# Nanobody mutants against a DUF2141 domain-containing protein

The target, a DUF2141 domain-containing protein from Spirosomataceae: MSIFLAALLALPRPAPNPPNKATLTVEIRNIRDNEGRIQLGLFKPSAGFPDKAKPFDTRMIAATKGSVQLVFAVEPGEYALAAYHDINSNGKLDTRLLGIPKEPYGFSNNVRPRMSAPSFADCKVVIGHDNKVIHIQLK

The starting nanobody, numbered sequentially like the target: EVKLVESGGGLVQPGGSLRLSCAASGSISSLQAVGWYRQTPGKQRDLVADIYNDGVTQYGDSVKGRFTISRDNTKNTVYLQMNSLKPEDTAVYYCYGFDRDFKEYWGQGTQVTVSS

Predicted structure:
Amino acid sequence: MSIFLAALLALPRPAPNPPNKATLTVEIRNIRDNEGRIQLGLFKPSAGFPDKAKPFDTRMIAATKGSVQLVFAVEPGEYALAAYHDINSNGKLDTRLLGIPKEPYGFSNNVRPRMSAPSFADCKVVIGHDNKVIHIQLK
Amino acid sequence: EVKLVESGGGLVQPGGSLRLSCAASGSISSLQAVGWYRQTPGKQRDLVADIYNDGVTQYGDSVKGRFTISRDNTKNTVYLQMNSLKPEDTAVYYCYGFDRDFKEYWGQGTQVTVSS
């Protein structure tokens, strides 16, 4: 029985985080089809969140019906996240913020806006030194 | 405006290896991510791998453990090392990137063929 798990040692791995960063894993759920892109913005505290602030960092991946997973390496702190399913694949982030209220979207803590966009405080996720996993349900 | 140019495609036997390169005309650090998608005729483009400015990588399920993406900022180039190649890996491989405004940049594609 000489077959060791050497293939596991050859598996690609994320680079180790710098000493002051943690891994934030975000699973985007309820993706309705395979067209377009899932866009994910990571924001620091701002009164302009989500539609009048620029994201601190971003991720993008081809949409897959069901769910996708996206990862950030971030310093400890307070963050909020906004996710969008850009079905036509032609929008810029600014265009989406300005003109696409009807495409599927979601926020950290799965906040459901009623009369206005949610605040940063509603969507706040606190990252310490430990890795964290969150889920965002698109609507 | 960034331009992405692939090289390194070709014909290889099953079980073999190839290394793809993607050179950027502008600073590669101006892109949030750089990587590869691949496409077979009649199918949509699938993620192979990408690498972000912070070093985080993503891999498609079918290539995990066989492919490795890396970045050399001094050469303004991203590499895809493809090992243990299978006939199912036959496709056109496109270098791909996006900036912080989600604007996408695509290379012209390079053919990889895995065949006896």

Every structure and outcome here is a computed prediction, and none has been measured in an experiment.

## Mutant 1

Does p.Tyr52His improve, impair or maintain binding? It likely maintains it, so the parent stays.

Tyr52, in the binder's CDR2, packs against target Arg59 and hydrogen-bonds to the backbone of Met60. Histidine keeps the packing but loses the bond, while binder Val56 picks up target Phe72. A flat ring against the arginine may matter more than the hydrogen bond.

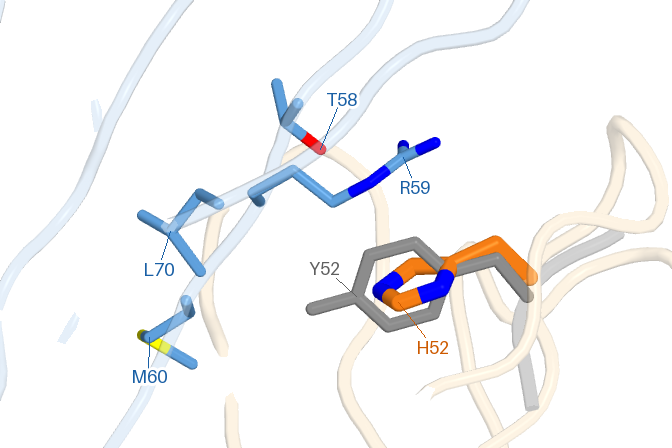
The p.Tyr52His site near Arg59 and Met60, with the old side chain gray, the new one orange and target residues blue. The close-ups each come from a single predicted structure, whose polar contacts are dashed; some don't hold up in repeat predictions, and the text doesn't count them.

## Mutant 2

What is the net effect of p.Gln32Trp? A predicted loss in binding, and the parent is kept.

Gln32, in CDR1, hydrogen-bonds to target Asp57. With tryptophan, the binder cannot be placed reliably, so its contacts are unknown. A bulky ring is plausibly a poor substitute for a slim amide at this polar spot.

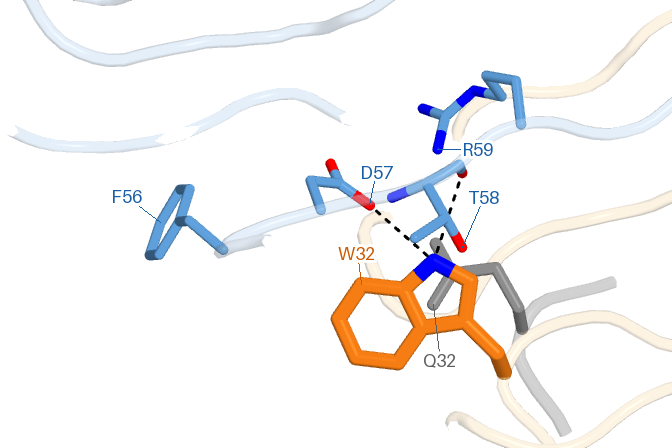
The p.Gln32Trp site with target Phe56, Asp57, Thr58 and Arg59.

## Mutant 3

What's the verdict on p.Phe102Ser? Unfavourable, with weaker binding predicted, so we set it aside.

Phe102, in CDR3, lies against target Gln39, Thr58 and Met60. Serine only grazes Gln39 and Gly91. Its small polar side chain probably leaves bare the surface that the ring covers.

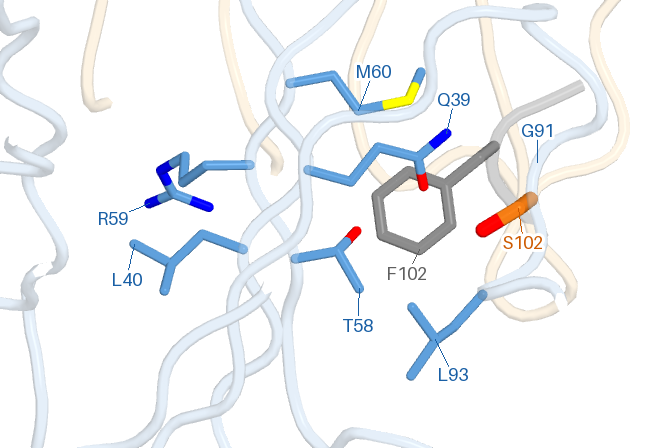
The p.Phe102Ser site with target Gln39, Thr58, Met60 and Gly91.

## Mutant 4

What does p.Phe98Val do to the strength of the complex? It is predicted to weaken it, and the parent stands.

Phe98, also in CDR3, rests on target Arg59 and Met60. The valine mutant has no dependable binding geometry. Valine is hydrophobic too, but it is short and branches close to the backbone, so it may not reach the target.

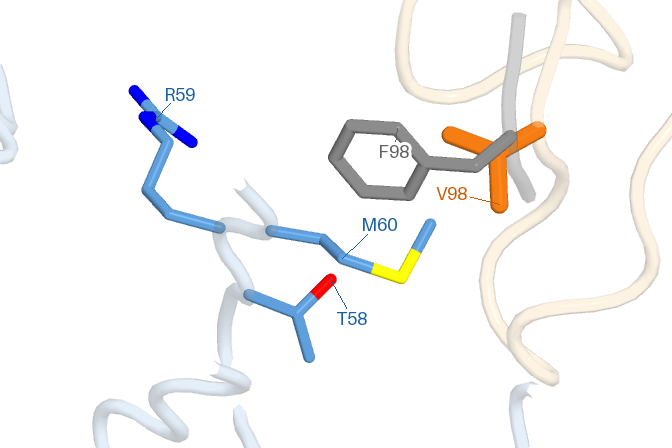
The p.Phe98Val site with target Thr58, Arg59 and Met60.

## Mutant 5

What does p.Phe102Asn do to binding? It sharply weakens predicted binding and is dropped.

The ring that covers target Gln39, Thr58 and Met60 gives way to an amide, and the modelled complex becomes uncertain. Together with serine, this suggests that the position needs a broad nonpolar surface. The contacts do not tell us why asparagine fares so badly.

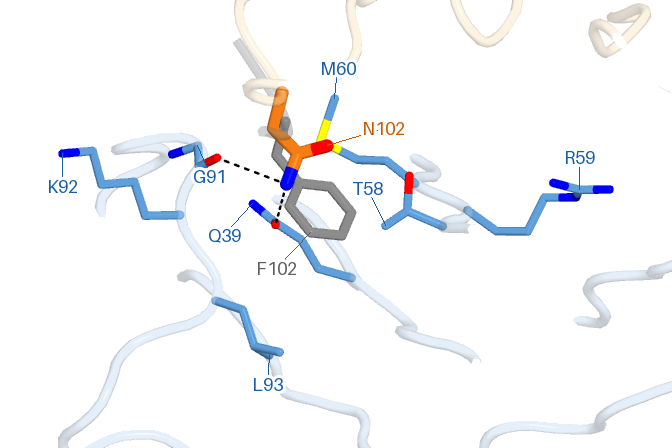
The p.Phe102Asn site with target Gln39, Thr58 and Met60.

## Mutant 6

Should we expect p.Asp99Leu to help, hurt or leave binding alone? It likely helps, and this mutant becomes the parent.

Neither aspartate nor leucine at this CDR3 position makes a lasting contact with the target. Elsewhere, the backbone of binder Arg100 gains a hydrogen bond to target Thr58, and binder Gln44 gains one to the backbone of target Asn34. The benefit may be indirect, perhaps through how the loop settles.

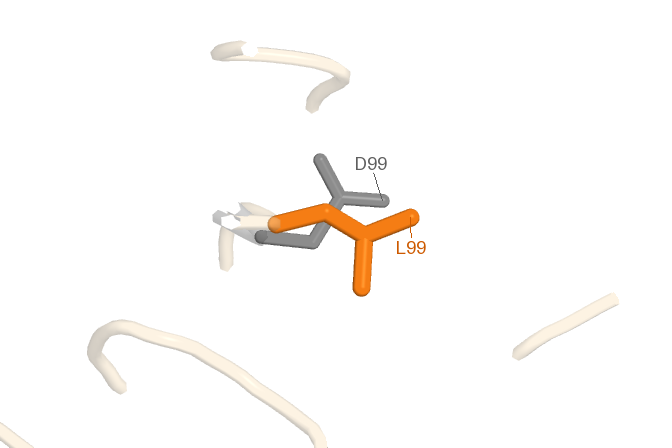
The p.Asp99Leu site, with no target residue near enough to be drawn.

## Mutant 7

What is the net effect of altering the new parent with p.Tyr52Leu? A large predicted loss in binding, so tyrosine stays.

Tyrosine offers a ring to target Arg59 and a hydrogen bond to the Met60 backbone. Leucine can offer neither, and no convincing complex emerges. Since histidine is tolerated, the flat ring seems the more serious loss.

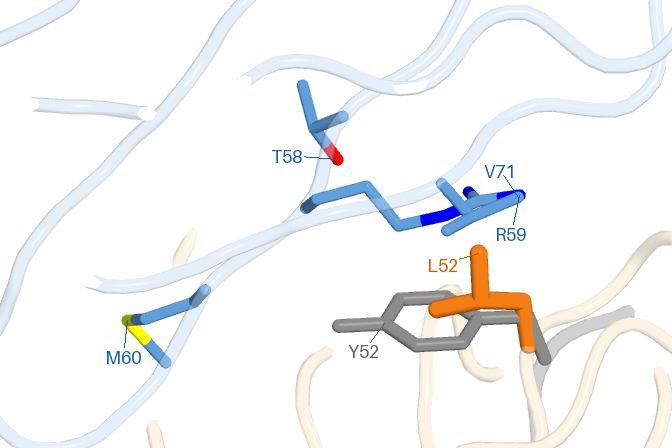
The p.Tyr52Leu mutant laid onto the parent's pose, with target Arg59 and Met60.

## Mutant 8

How should we judge p.Gln58Gly? Unfavourably: computed binding weakens, and the parent is retained.

Binder Gln58, in CDR2, only brushes target Met60, Ile61, Gln69 and Leu70, and glycine holds no steady contact. Binder Asp54 gains a hydrogen bond to the target's Ala73 backbone. However, binder Gln32 loses its bond to the Thr58 backbone, and framework Tyr37 loses its bond and packing with target Ala62. Glycine's flexibility may let the binder shift, so even a lightly touching residue can matter.

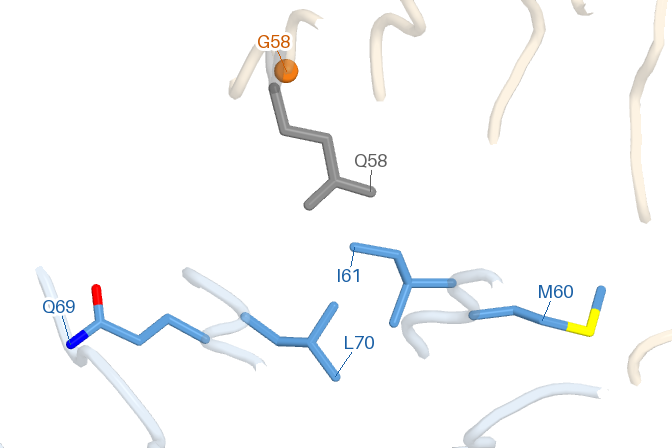
The p.Gln58Gly site with target Met60, Ile61, Gln69 and Leu70.

## Mutant 9

What does p.Val56Ile do to the strength of the complex? Nothing notable is predicted, so valine remains.

In the parent, this CDR2 residue packs against target Val71. Isoleucine keeps that contact and extends to Ala73. The hydrophobic patch appears to accept either branched side chain, with little reward for the extra carbon.

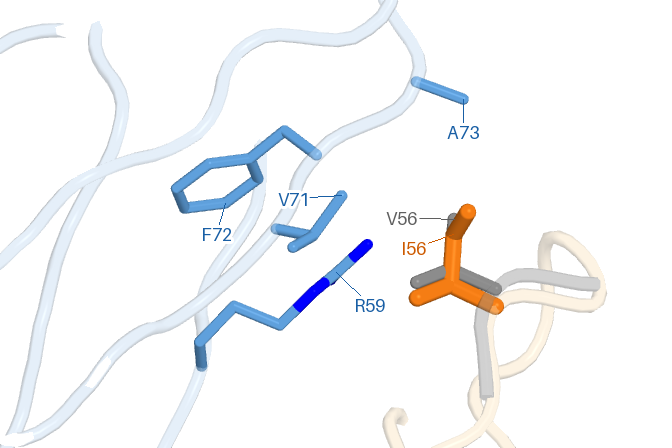
The p.Val56Ile site with target Val71, Phe72 and Ala73.

## Mutant 10

What does p.Tyr52Trp do to binding? It greatly weakens modelled binding, and we keep the parent.

Tyrosine's fit against target Arg59 and the Met60 backbone gives way to an unresolved binding mode. Being aromatic is apparently not enough. All the substitutions here are consistent with a site that accepts a single flat ring but has no room for a fused pair.

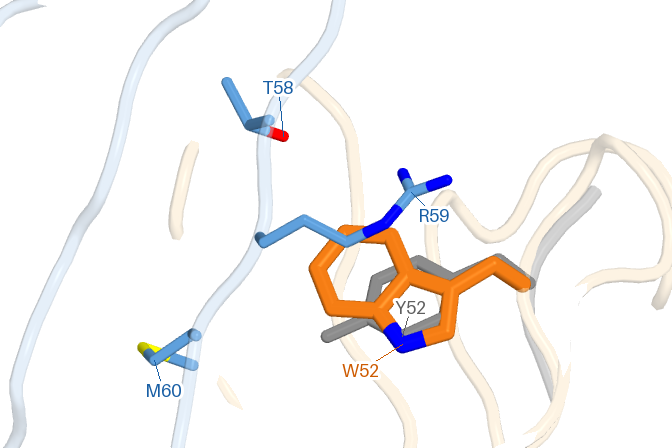
The p.Tyr52Trp mutant laid onto the parent's pose, with target Thr58, Arg59 and Met60.

## Mutant 11

Does p.Glu104Asn improve, impair or maintain binding? It likely impairs it and is not carried forward.

Glu104, in CDR3, forms a salt bridge with target Arg37 and packs against Met60. The shorter, neutral asparagine only skims Arg37, Met60 and Gly91. Binder Tyr96 gains packing on Met60, but this apparently cannot make up for the lost charge and reach.

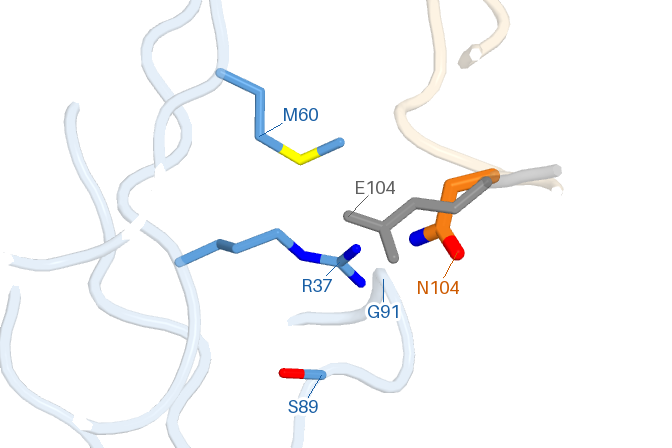
The p.Glu104Asn site with target Arg37, Met60 and Gly91.

## Mutant 12

What is the net effect of p.Gln32Asn? A predicted gain in binding, which makes this mutant the parent.

Glutamine hydrogen-bonds to target Asp57 and the Thr58 backbone. Asparagine, one carbon shorter, bonds to both the backbone and side chain of Thr58. Binder Asp54 also gains a bond to the target's Ala73 backbone, while binder Gln44 loses its bond to Asn34. The shorter amide probably sits more snugly against this target strand.

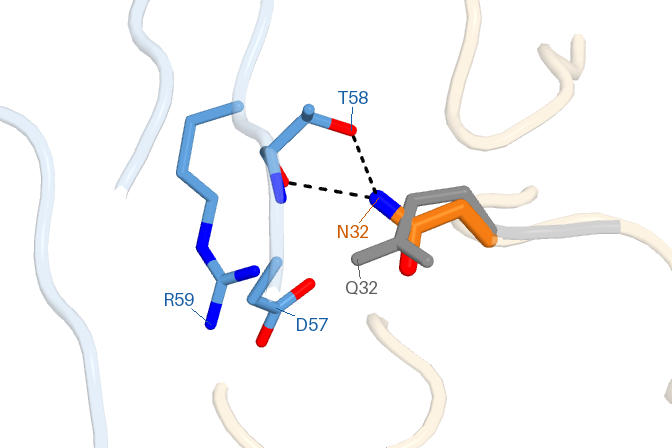
The p.Gln32Asn site with target Asp57, Thr58 and Arg59.

## Mutant 13

What's the verdict on p.Phe98Met? Favourable: predicted binding improves, and the mutation joins the parent.

Phenylalanine packs against target Arg59 and Met60, whereas methionine keeps only Met60. Packing is also lost between binder Leu47 and target Ile61, binder Arg100 and target Thr58, and binder Glu104 and target Met60. The contacts therefore do not explain the gain. Perhaps methionine has the reach that valine lacks and adapts better than a rigid ring.

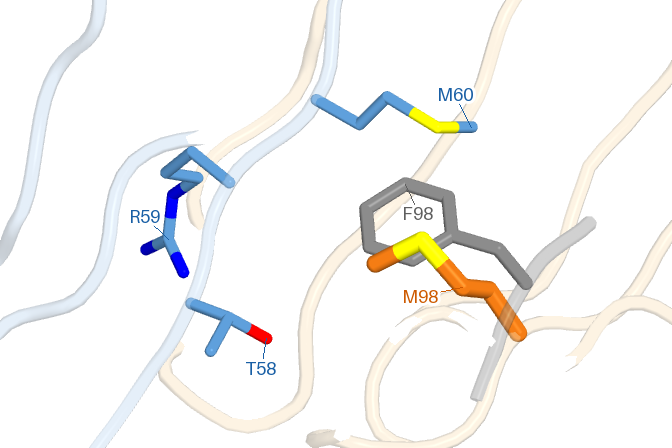
The p.Phe98Met site with target Thr58, Arg59 and Met60.

## Mutant 14

What does p.Asn32Gln do to the strength of the complex? It is predicted to weaken it, so asparagine stays.

In the current parent, Asn32 hydrogen-bonds to target Asp57 and to the side chain and backbone of Thr58. Glutamine keeps only Asp57, although binder Glu104 regains its packing on target Met60. The shorter amide is thus preferred with either phenylalanine or methionine at binder position 98, plausibly because it engages Thr58 better.

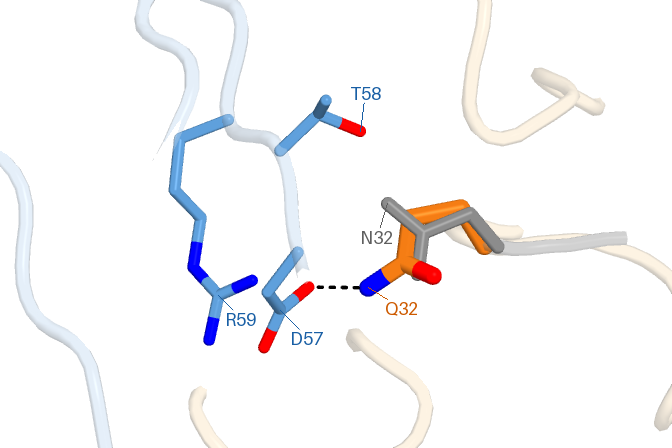
The p.Asn32Gln site with target Asp57, Thr58 and Arg59.

## Mutant 15

What does p.Asp54Asn do to binding? It severely weakens predicted binding, leaving the parent in place.

Asp54, in CDR2, forms a salt bridge with target Arg59, packs against Ala73 and hydrogen-bonds to its backbone. It also lies near the like charge of target Asp57. Asparagine would relieve that repulsion with little change in shape, yet the binder finds no reliable placement. The attraction to Arg59 seems to outweigh the repulsion.

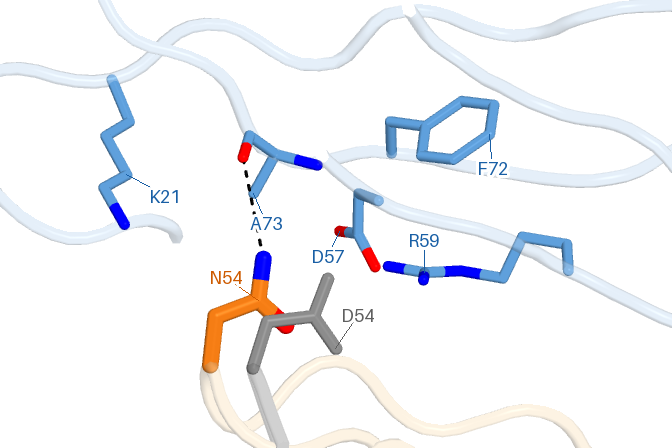
The p.Asp54Asn site with target Asp57, Arg59 and Ala73.

## Mutant 16

Should we expect p.Asp54Pro to help, hurt or leave binding alone? It likely hurts badly, and the parent is unchanged.

Proline can supply neither the salt bridge to target Arg59 nor a hydrogen bond donor for the Ala73 backbone, and the complex is again uncertain. It may also distort CDR2, but the missing charge is what it shares with asparagine.

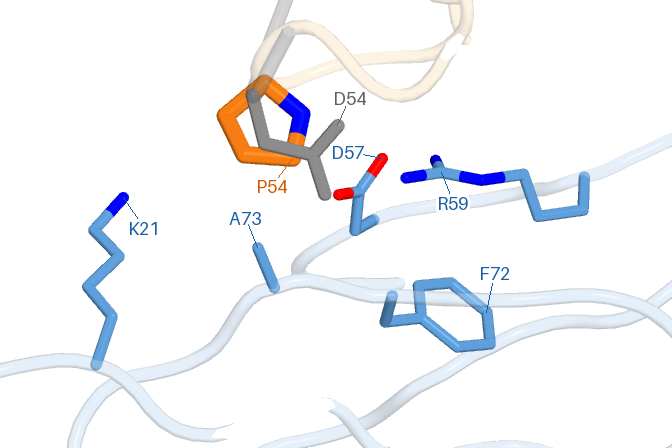
The p.Asp54Pro mutant laid onto the parent's pose, with target Asp57, Arg59 and Ala73.

## What does this target want from a binder?

The best design is mutant 13, carrying p.Gln32Asn + p.Phe98Met + p.Asp99Leu. Its interface is modelled with confidence, and its predicted binding is far better than that of the starting nanobody.

Its sequence: EVKLVESGGGLVQPGGSLRLSCAASGSISSLNAVGWYRQTPGKQRDLVADIYNDGVTQYGDSVKGRFTISRDNTKNTVYLQMNSLKPEDTAVYYCYGMLRDFKEYWGQGTQVTVSS

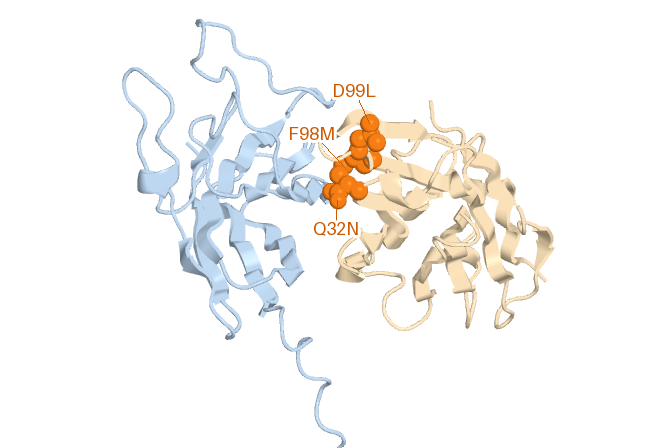
The whole final complex, with the target pale blue, the binder pale orange and side chains that differ from the start as orange spheres.

The predictions favor a binder centred on the target strand from Phe56 to Met60. In CDR1, they prefer the short amide of Asn32 for hydrogen bonds to target Asp57 and Thr58. In CDR2, they favor a single flat ring at 52, tyrosine or histidine, and the negative charge of Asp54, both against target Arg59. Valine or isoleucine at 56 suits the patch around target Val71.

In CDR3, they favor flexible, hydrophobic Met98 on target Met60, the ring of Phe102 across Gln39, Thr58 and Met60, and Glu104 paired with Arg37. Leucine is preferred to aspartate at 99, despite making no steady contact. Binder Tyr96 packs on target Met60 and binder Arg100 engages Phe56 through Thr58, though neither position is tested by mutation.

On the binder, the predictions argue against tryptophan or glutamine at 32, leucine or tryptophan at 52, glycine at 58, valine at 98, small polar residues at 102, and removing the negative charge at 54 or 104.